# Reading the dihydroneopterin aldolase site through a minibinder's substitutions

The most distinctive feature of this site is a phenylalanine on a strand of the target, 7,8-dihydroneopterin aldolase, an enzyme of folate biosynthesis. A second phenylalanine sits beside it, with a histidine close by. Around this greasy, aromatic patch lie charged residues: arginines on one side, and a helix carrying both acids and arginines on the other. A binder therefore has to satisfy two kinds of chemistry at once.

Everything below, structures and binding outcomes alike, was computed; none of it was measured.

Target sequence: MSPTPHRAEPTGGSGRPDEVVTGRDVLRVEGMRFFGHHGCLADERGAGVHLDVDVEVRTDTRGAARTDRVEDTIDYARLVEKCRRVVEDSSYHLVETVAERLAETLLEEPRALSVLVRVAKRPPLPVAVDRFSVTVERTRS

Starting binder, a 78-residue minibinder: MSEELEELMERYQEVLERYNKYWKIKKAVDAILDSGEISEEEREVYEELYQAVRKVKDELYDEMDELYDKILEVYRRQ

Here is the predicted structure of the unmutated complex.
Amino acid sequence: MSPTPHRAEPTGGSGRPDEVVTGRDVLRVEGMRFFGHHGCLADERGAGVHLDVDVEVRTDTRGAARTDRVEDTIDYARLVEKCRRVVEDSSYHLVETVAERLAETLLEEPRALSVLVRVAKRPPLPVAVDRFSVTVERTRS
Amino acid sequence: MSEELEELMERYQEVLERYNKYWKIKKAVDAILDSGEISEEEREVYEELYQAVRKVKDELYDEMDELYDKILEVYRRQ
């Protein structure tokens, strides 16, 4: 038995496919490791920082899944390279600015409906000229 | 600080200094390419230079990233 009522037919104009179903699929690129000259302090920017980047790209993957062709999906290697250029080739004070610029460059992909970007600084390495030292510092998480 | 950690930190700084040198060179070449004030023949040469510099920069980054992880691992063991 195959009942076939129109899914959205309580309103007369809703005969077309419901576009709100699209864009719930997520392509995720996690664990990107980059290095760039960012930070509020001049010494920090000069020395550079290691950044970890994770991105989620909301899209509709159904077309690519149907054809099983690489050119029909978002090229994640290109996304990684775009992220690398933002981090490596720019210098910002705020991690928030890096994240914003990453989101902007990722949205250049026309199949990207929305993006979520996380940027984290890895702990700085001590850089003591005459000594590598340990300083205990406690902060609330 | 252990002798191992001191040696790793020293190598990290050496690699970082070289990385930054090549990174600055890459930026300078990139600016020339973006200027639009070069001939097609010159552009081909600068593009070759850009790729060569980028390759070295990327190799230095890989070493720097590996050293970072090693230093952190050794540091946490102490």

The distinctive phenylalanine is the target's F35, its neighbor is F34, and the histidine is H50. The binder covers them with two helices. From helix 1, L16 and Y19 pack on F35, Y12 hydrogen-bonds to H50, and W23 packs on the target's H37. From helix 2, Y61 and M64 cover the phenylalanines, D65 and D69 pair with the target's R33, and R54 and K57 pair with its acids E81 and E88. The parent sequence is always the best design so far, and it changes only where stated.

## Y12F + D65Y

In the parent sequence, Y12 on helix 1 hydrogen-bonds to the target's H50 and packs on its L125. D65 on helix 2 forms salt bridges with the target's R33 and R122. The variant makes Y12 a phenylalanine and D65 a tyrosine.

Against the running best, Y12F + D65Y is predicted to leave a far poorer binder, so the parent sequence stays. The model doesn't settle on a trustworthy pose, so there are no new contacts to read. One plausible factor is that tyrosine can't replace aspartate's negative charge between two arginines, but the two substitutions aren't separated here.

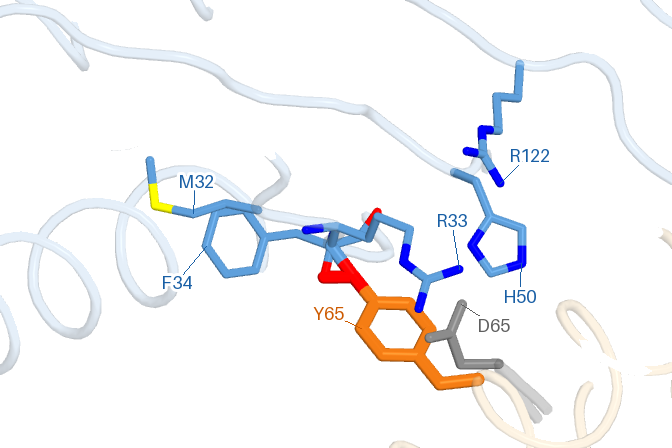
Close-up of D65Y in the Y12F + D65Y variant, old side chain gray and new one orange, with the target's M32, R33, F34, H50 and R122 in blue. The close-ups each come from a single predicted structure, whose polar contacts are dashed; the discussion ignores those that don't recur across predictions.

## M9F + D65Y

M9, near the start of helix 1, packs on the target's L125. This variant makes it a phenylalanine and again replaces D65, the partner of R33 and R122, with tyrosine.

Tried M9F + D65Y; binding to the target drops, per model, and the parent sequence is kept. Yet the new contacts look rich. F9 packs on L125 and P126, while Y65 packs on R33, F34, F35 and H50 and hydrogen-bonds to H50 and to the backbone of F34 and F35. Elsewhere, Y68 loses its hydrogen bond to the backbone of P123. The likely cost is the lost charge pairing, which the added aromatic contact doesn't seem to repay.

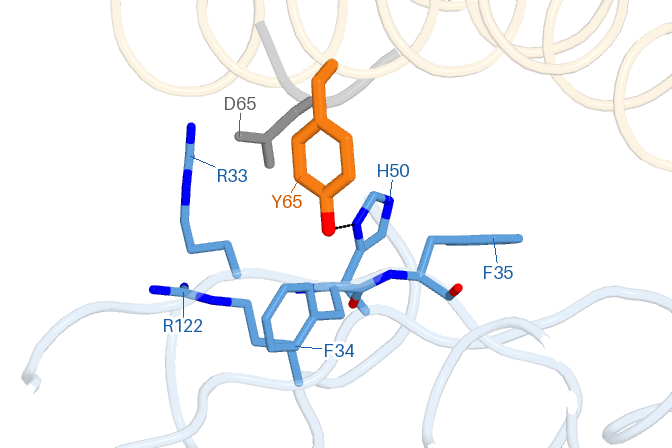
Close-up of D65Y in the M9F + D65Y variant, with the target's R33, F34, F35, H50 and R122.

## L16F

L16 sits mid-helix 1 and packs on the target's F35. Phenylalanine keeps the position hydrophobic but makes it larger and aromatic.

Entry type: variant. Change: L16F. Predicted verdict: strongly destabilizing for binding. The parent sequence is unchanged. No reliable pose emerges, so the contacts can't explain the loss. Too much bulk at this spot is a reasonable guess.

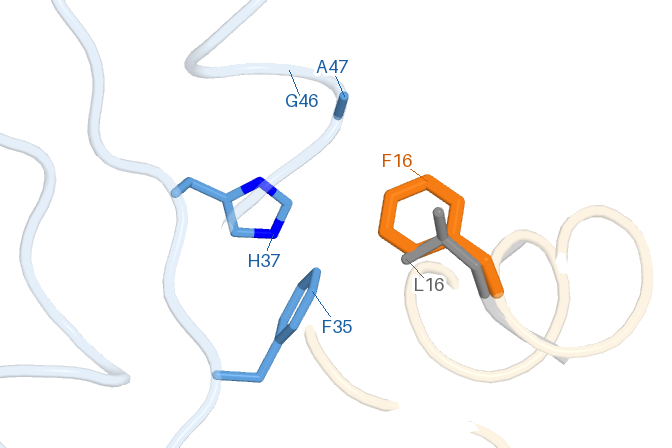
Close-up of L16F, with the target's F35, H37, G46 and A47.

## D65Y + Y75W

D65 has its two salt bridges, to R33 and R122. Y75, near the end of helix 2, has no steady contact with the target. The variant makes them tyrosine and tryptophan.

Incorporating D65Y + Y75W is predicted to reduce affinity sharply, so the parent sequence stands. Y65 now only packs on R33, while W75 gains packing on the target's V127 and V129. The missing negative charge at 65 is again a likely contributor, though two residues changed.

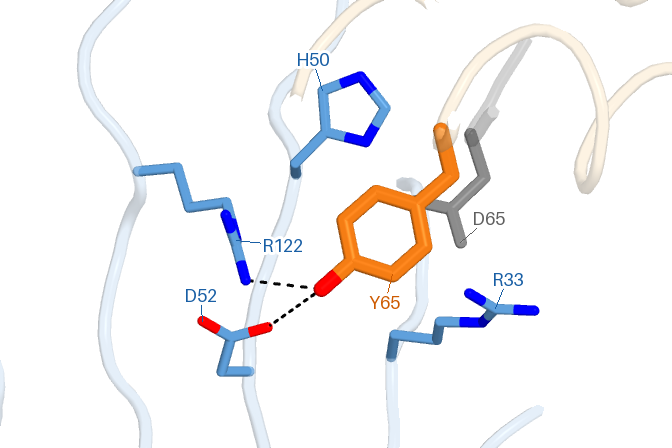
Close-up of D65Y in the D65Y + Y75W variant, with the target's R33, H50, D52 and R122.

## K26H + Y50S

K26 on helix 1 forms a salt bridge with the target's D89. Y50 on helix 2 hydrogen-bonds to its R85. Histidine and serine replace them.

The affinity flag for K26H + Y50S is predicted to read down, and the parent sequence remains. Neither new side chain keeps a steady contact with the target. Histidine is a less dependable positive charge than lysine and serine is much shorter than tyrosine, so both losses make sense, but their shares can't be divided.

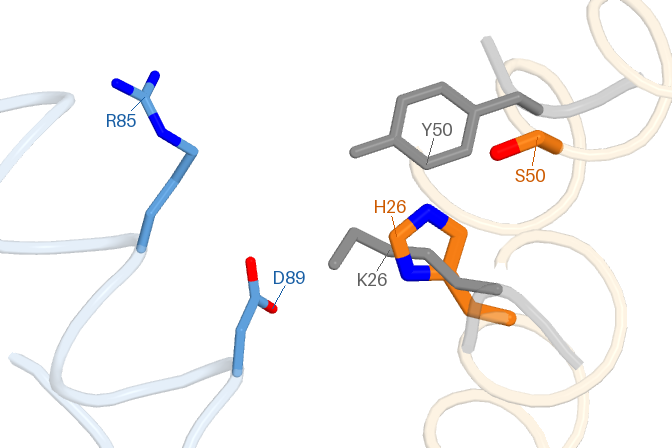
Close-up of K26H and Y50S, with the target's R85 and D89.

## M9Q + Y75R

M9 packs on L125, and Y75 still has no steady target contact. The variant puts glutamine at 9 and arginine at 75.

It is binding to the target that is assessed for M9Q + Y75R, and the variant is predicted to bind less strongly than the parent sequence, which stays. Q9 has only a marginal contact with P126. R75, by contrast, packs on P126 and V127 and hydrogen-bonds to the backbone of V127. These contacts don't show which substitution is responsible.

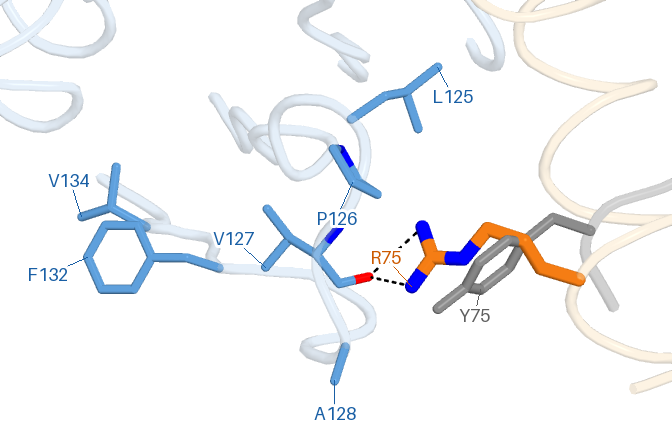
Close-up of Y75R in the M9Q + Y75R variant, with the target's L125, P126, V127, A128, F132 and V134.

## Y19F + Y61W

Y19 on helix 1 packs on F35. Y61 on helix 2 packs on F34 and F35 and hydrogen-bonds to the backbone of R33. The variant has phenylalanine at 19 and tryptophan at 61.

Against the running best, Y19F + Y61W is predicted to leave a poorer binder, and the parent sequence holds. The whole pose shifts. F19 packs on F35 and H50, and W61 packs on R33, F34 and H50, but Y12 loses its contacts with both H50 and L125. That loss may explain the result; which substitution moves the pose is unclear.

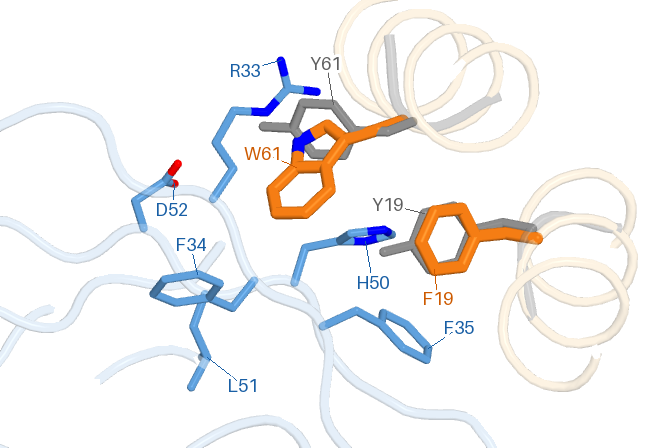
Close-up of Y19F and Y61W, the old binder laid onto the new pose, with the target's R33, F34, F35, H50, L51 and D52.

## Y75W

Here tryptophan replaces Y75 alone, at a position with no steady contact in the parent sequence.

Tried Y75W; binding to the target holds steady, per model, so nothing is carried forward. W75 packs on the target's A128, a contact that seems to add little. This also bears on D65Y + Y75W: with Y75W neutral by itself, suspicion for that large predicted loss falls mainly on D65Y.

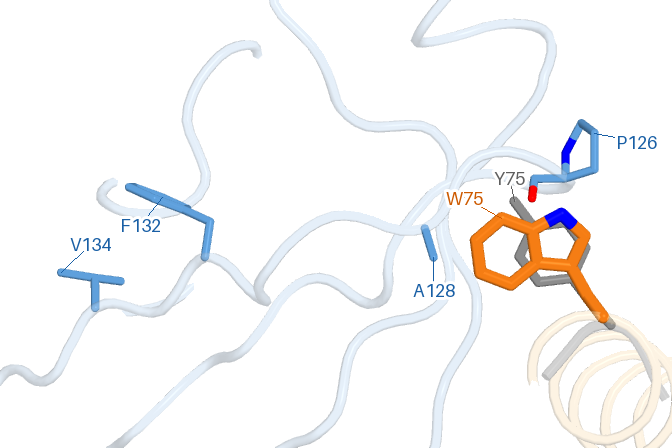
Close-up of Y75W, with the target's P126, A128, F132 and V134.

## M9V

M9 packs on L125. Valine is also hydrophobic, but shorter.

Entry type: variant. Change: M9V. Predicted verdict: neutral for binding. The parent sequence keeps its methionine. V9 has no steady target contact, presumably because it is shorter, so the packing on L125 appears dispensable in the model.

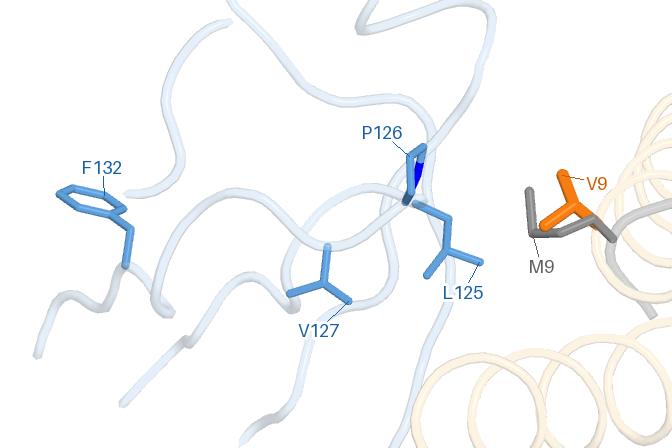
Close-up of M9V, with the target's L125, P126, V127 and F132.

## W23T

W23 on helix 1 packs on the target's H37 and hydrogen-bonds to the backbone of E88. Threonine is far smaller and not aromatic.

Incorporating W23T is predicted to reduce affinity by a large margin, and the parent sequence is retained. T23 makes no steady contact, and Y12 also stops packing on L125. D58 gains a salt bridge with the target's R84, which evidently doesn't compensate. The likely reason is that threonine is too small to replace the indole's broad surface.

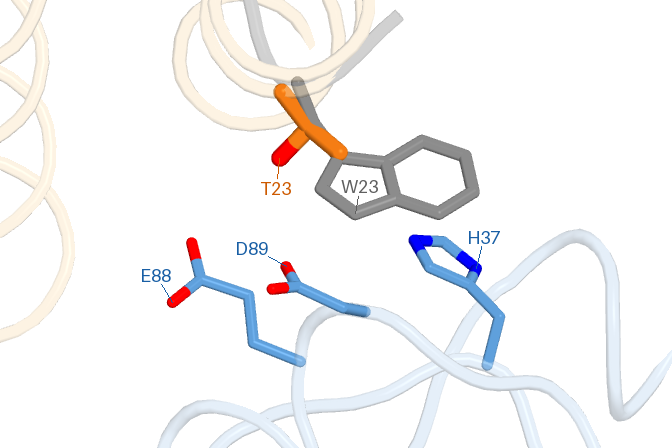
Close-up of W23T, with the target's H37, E88 and D89.

## Y19F + R54A

Y19 packs on F35, and R54 on helix 2 forms a salt bridge with the target's E81. They become phenylalanine and alanine.

The affinity flag for Y19F + R54A is predicted to read far down; the parent sequence stays. F19 packs on F35 and H50, but A54 touches nothing steadily, the pose shifts, and Y12 loses its hydrogen bond to H50. Alanine has no charge to offer E81, a probable part of the cost, though Y19F can't be cleared.

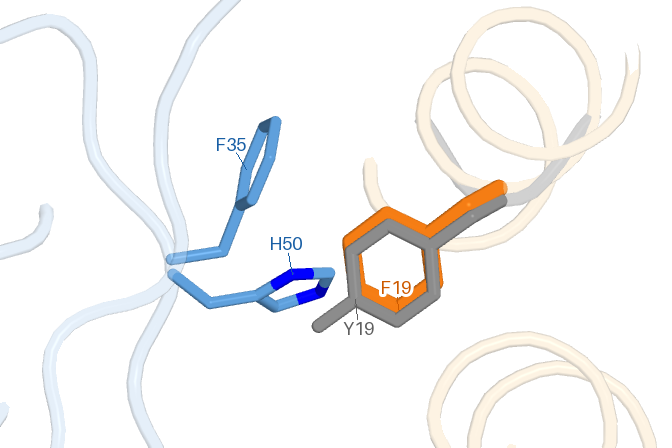
Close-up of Y19F in the Y19F + R54A variant, the old binder laid onto the new pose, with the target's F35 and H50.

## Y12F + N20E

Y12 hydrogen-bonds to H50 and packs on L125; N20, further along helix 1, hydrogen-bonds to H37. The variant has phenylalanine and glutamate there.

It is binding to the target that is assessed for Y12F + N20E, and the variant is predicted to bind far less strongly than the parent sequence, which is kept. The pose is again unreliable. Phenylalanine lacks the hydroxyl tyrosine needs for its hydrogen bond to H50, but the effect of N20E is mixed in.

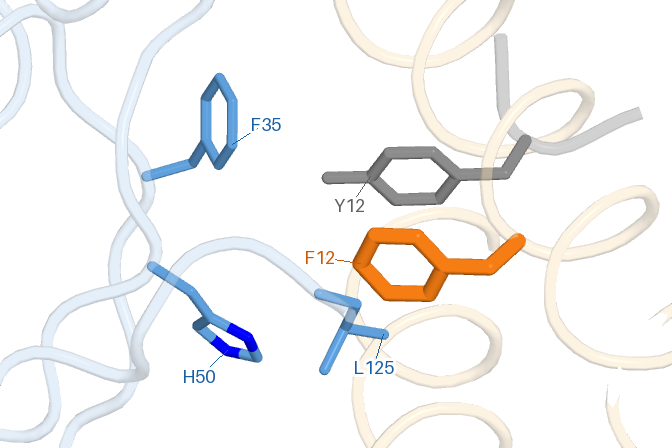
Close-up of Y12F in the Y12F + N20E variant, with the target's F35, H50 and L125.

## L16Q

L16 packs on F35. Glutamine is similar in size to leucine but polar.

Against the running best, L16Q is predicted to leave a better binder, and Q16 joins the parent sequence. It packs on the target's A47 and hydrogen-bonds to that residue's backbone, and N20 gains a hydrogen bond to the same backbone. Some packing on F34 and H50 by other residues is lost. The polar amide probably suits this exposed backbone better than leucine does.

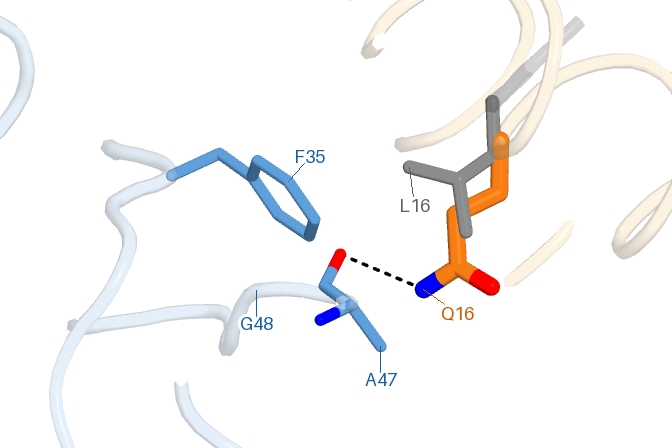
Close-up of L16Q, with the target's F35, A47 and G48.

## K27M + Y61F

K27 on helix 1 has no steady target contact. Y61 packs on F35 and hydrogen-bonds to the backbone of R33. The variant has methionine at 27 and phenylalanine at 61.

Tried K27M + Y61F; binding to the target rises, per model, and both substitutions are carried forward. M27 packs on D89. F61 gives up the hydrogen bond but packs on R33, F34 and F35, and Q16 now packs on F35 too. A purely hydrophobic ring may suit the phenylalanine pair, although the gain can't be assigned to either substitution.

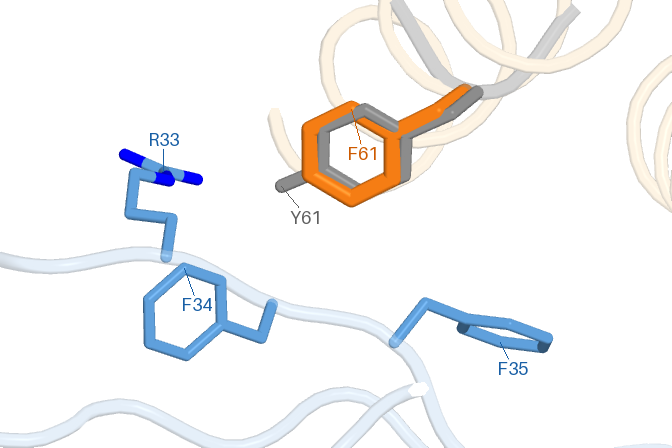
Close-up of Y61F in the K27M + Y61F variant, with the target's R33, F34 and F35.

## L72H

L72, late in helix 2, packs on V127. Histidine is more polar.

Entry type: variant. Change: L72H. Predicted verdict: neutral for binding. The parent sequence keeps leucine. H72 has little more than a glancing contact with V127, so that packing seems to contribute little.

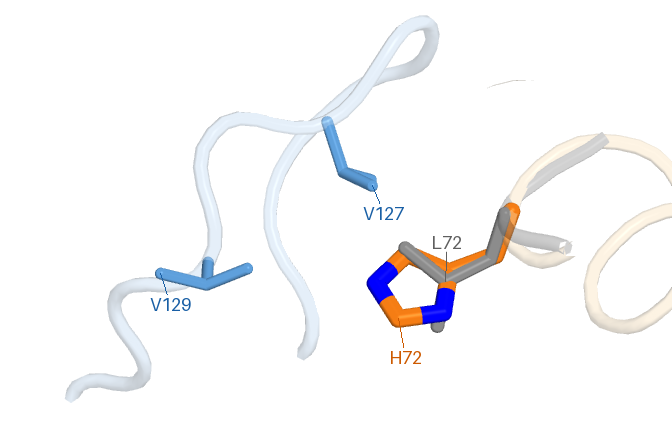
Close-up of L72H, with the target's V127 and V129.

## K26R + Y75F

K26 pairs with D89. Y75 now packs on V127 and hydrogen-bonds to its backbone. Arginine and phenylalanine replace them.

Incorporating K26R + Y75F is predicted not to alter affinity, so the parent sequence stands. R26 forms salt bridges with E88 and D89, though it also lies near the like-charged R85. F75 packs on P126 and V127 without the hydrogen bond. Retained positive charge at 26 is a likely reason so little changes.

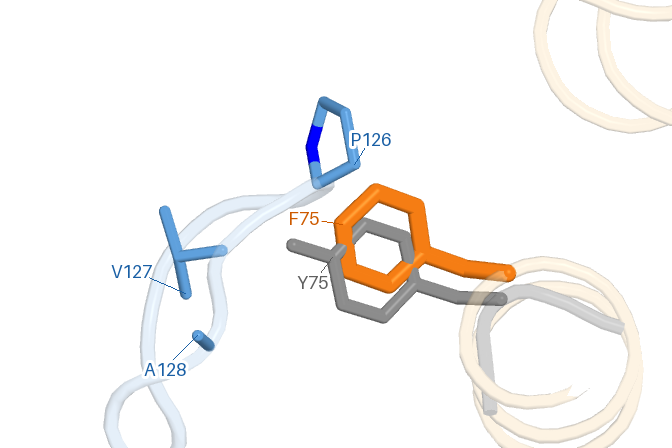
Close-up of Y75F in the K26R + Y75F variant, with the target's P126, V127 and A128.

## Y19Q + R54N

Y19 packs on F35. R54 pairs with E81, despite lying near the target's R84 and R85. The variant has glutamine and asparagine.

The affinity flag for Y19Q + R54N is predicted to read far down, and the parent sequence is unchanged. Q19 still packs on F35, but N54 has no steady contact and Q16 loses its packing on F35. Neutral asparagine can't replace arginine's charge opposite E81, a likely factor that remains entangled with Y19Q.

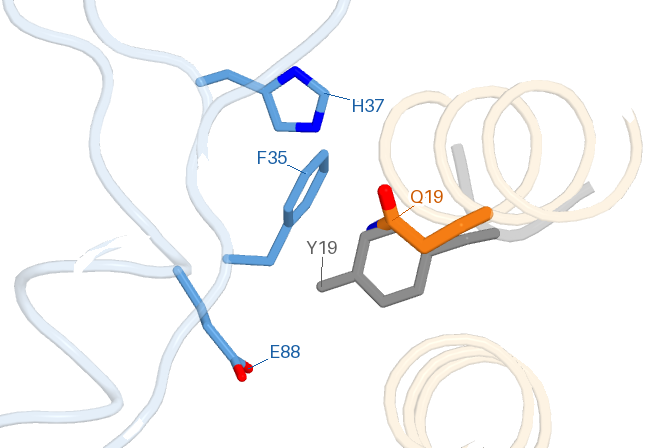
Close-up of Y19Q in the Y19Q + R54N variant, with the target's F35, H37 and E88.

## The final design

The overall best is the starting binder with L16Q, K27M and Y61F, predicted to bind better than the start.

Final sequence: MSEELEELMERYQEVQERYNKYWKIKMAVDAILDSGEISEEEREVYEELYQAVRKVKDELFDEMDELYDKILEVYRRQ

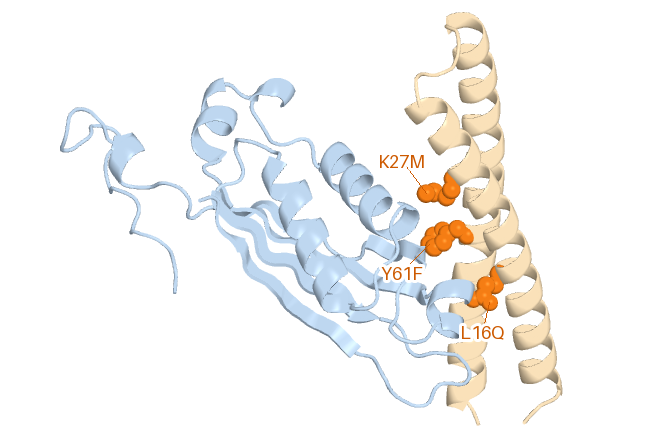
The whole final complex, target pale blue and binder pale orange, with the side chains that differ from the start as orange spheres.

## What this target wants from a binder

The predictions favor an aromatic and hydrophobic center with charges matched around it. Opposite F34 and F35, position 61 does well as phenylalanine, though that gain came together with K27M. Position 16 favors a polar side chain of moderate size that can reach the backbone of A47; phenylalanine there is predicted to be very costly. Position 23 needs its large aromatic, since threonine alone brings a large predicted loss.

Around the center, charge matters. An acid at 65 faces R33 and R122, and every variant with tyrosine there is predicted to bind worse. A positive charge at 26 suits E88 and D89, with arginine apparently as acceptable as lysine. Arginine at 54 faces E81, and both variants that remove it fare far worse, but each also changes Y19, so the two positions are best kept together. Y12 likewise looks worth keeping for H50, though it was never tested alone.

The edge near L125 and V127 is more forgiving: M9V, L72H and Y75W are all predicted to be neutral. The predictions advise against trading a matched charge for extra aromatic contact, adding bulk at 16, or judging a variant by its number of new contacts.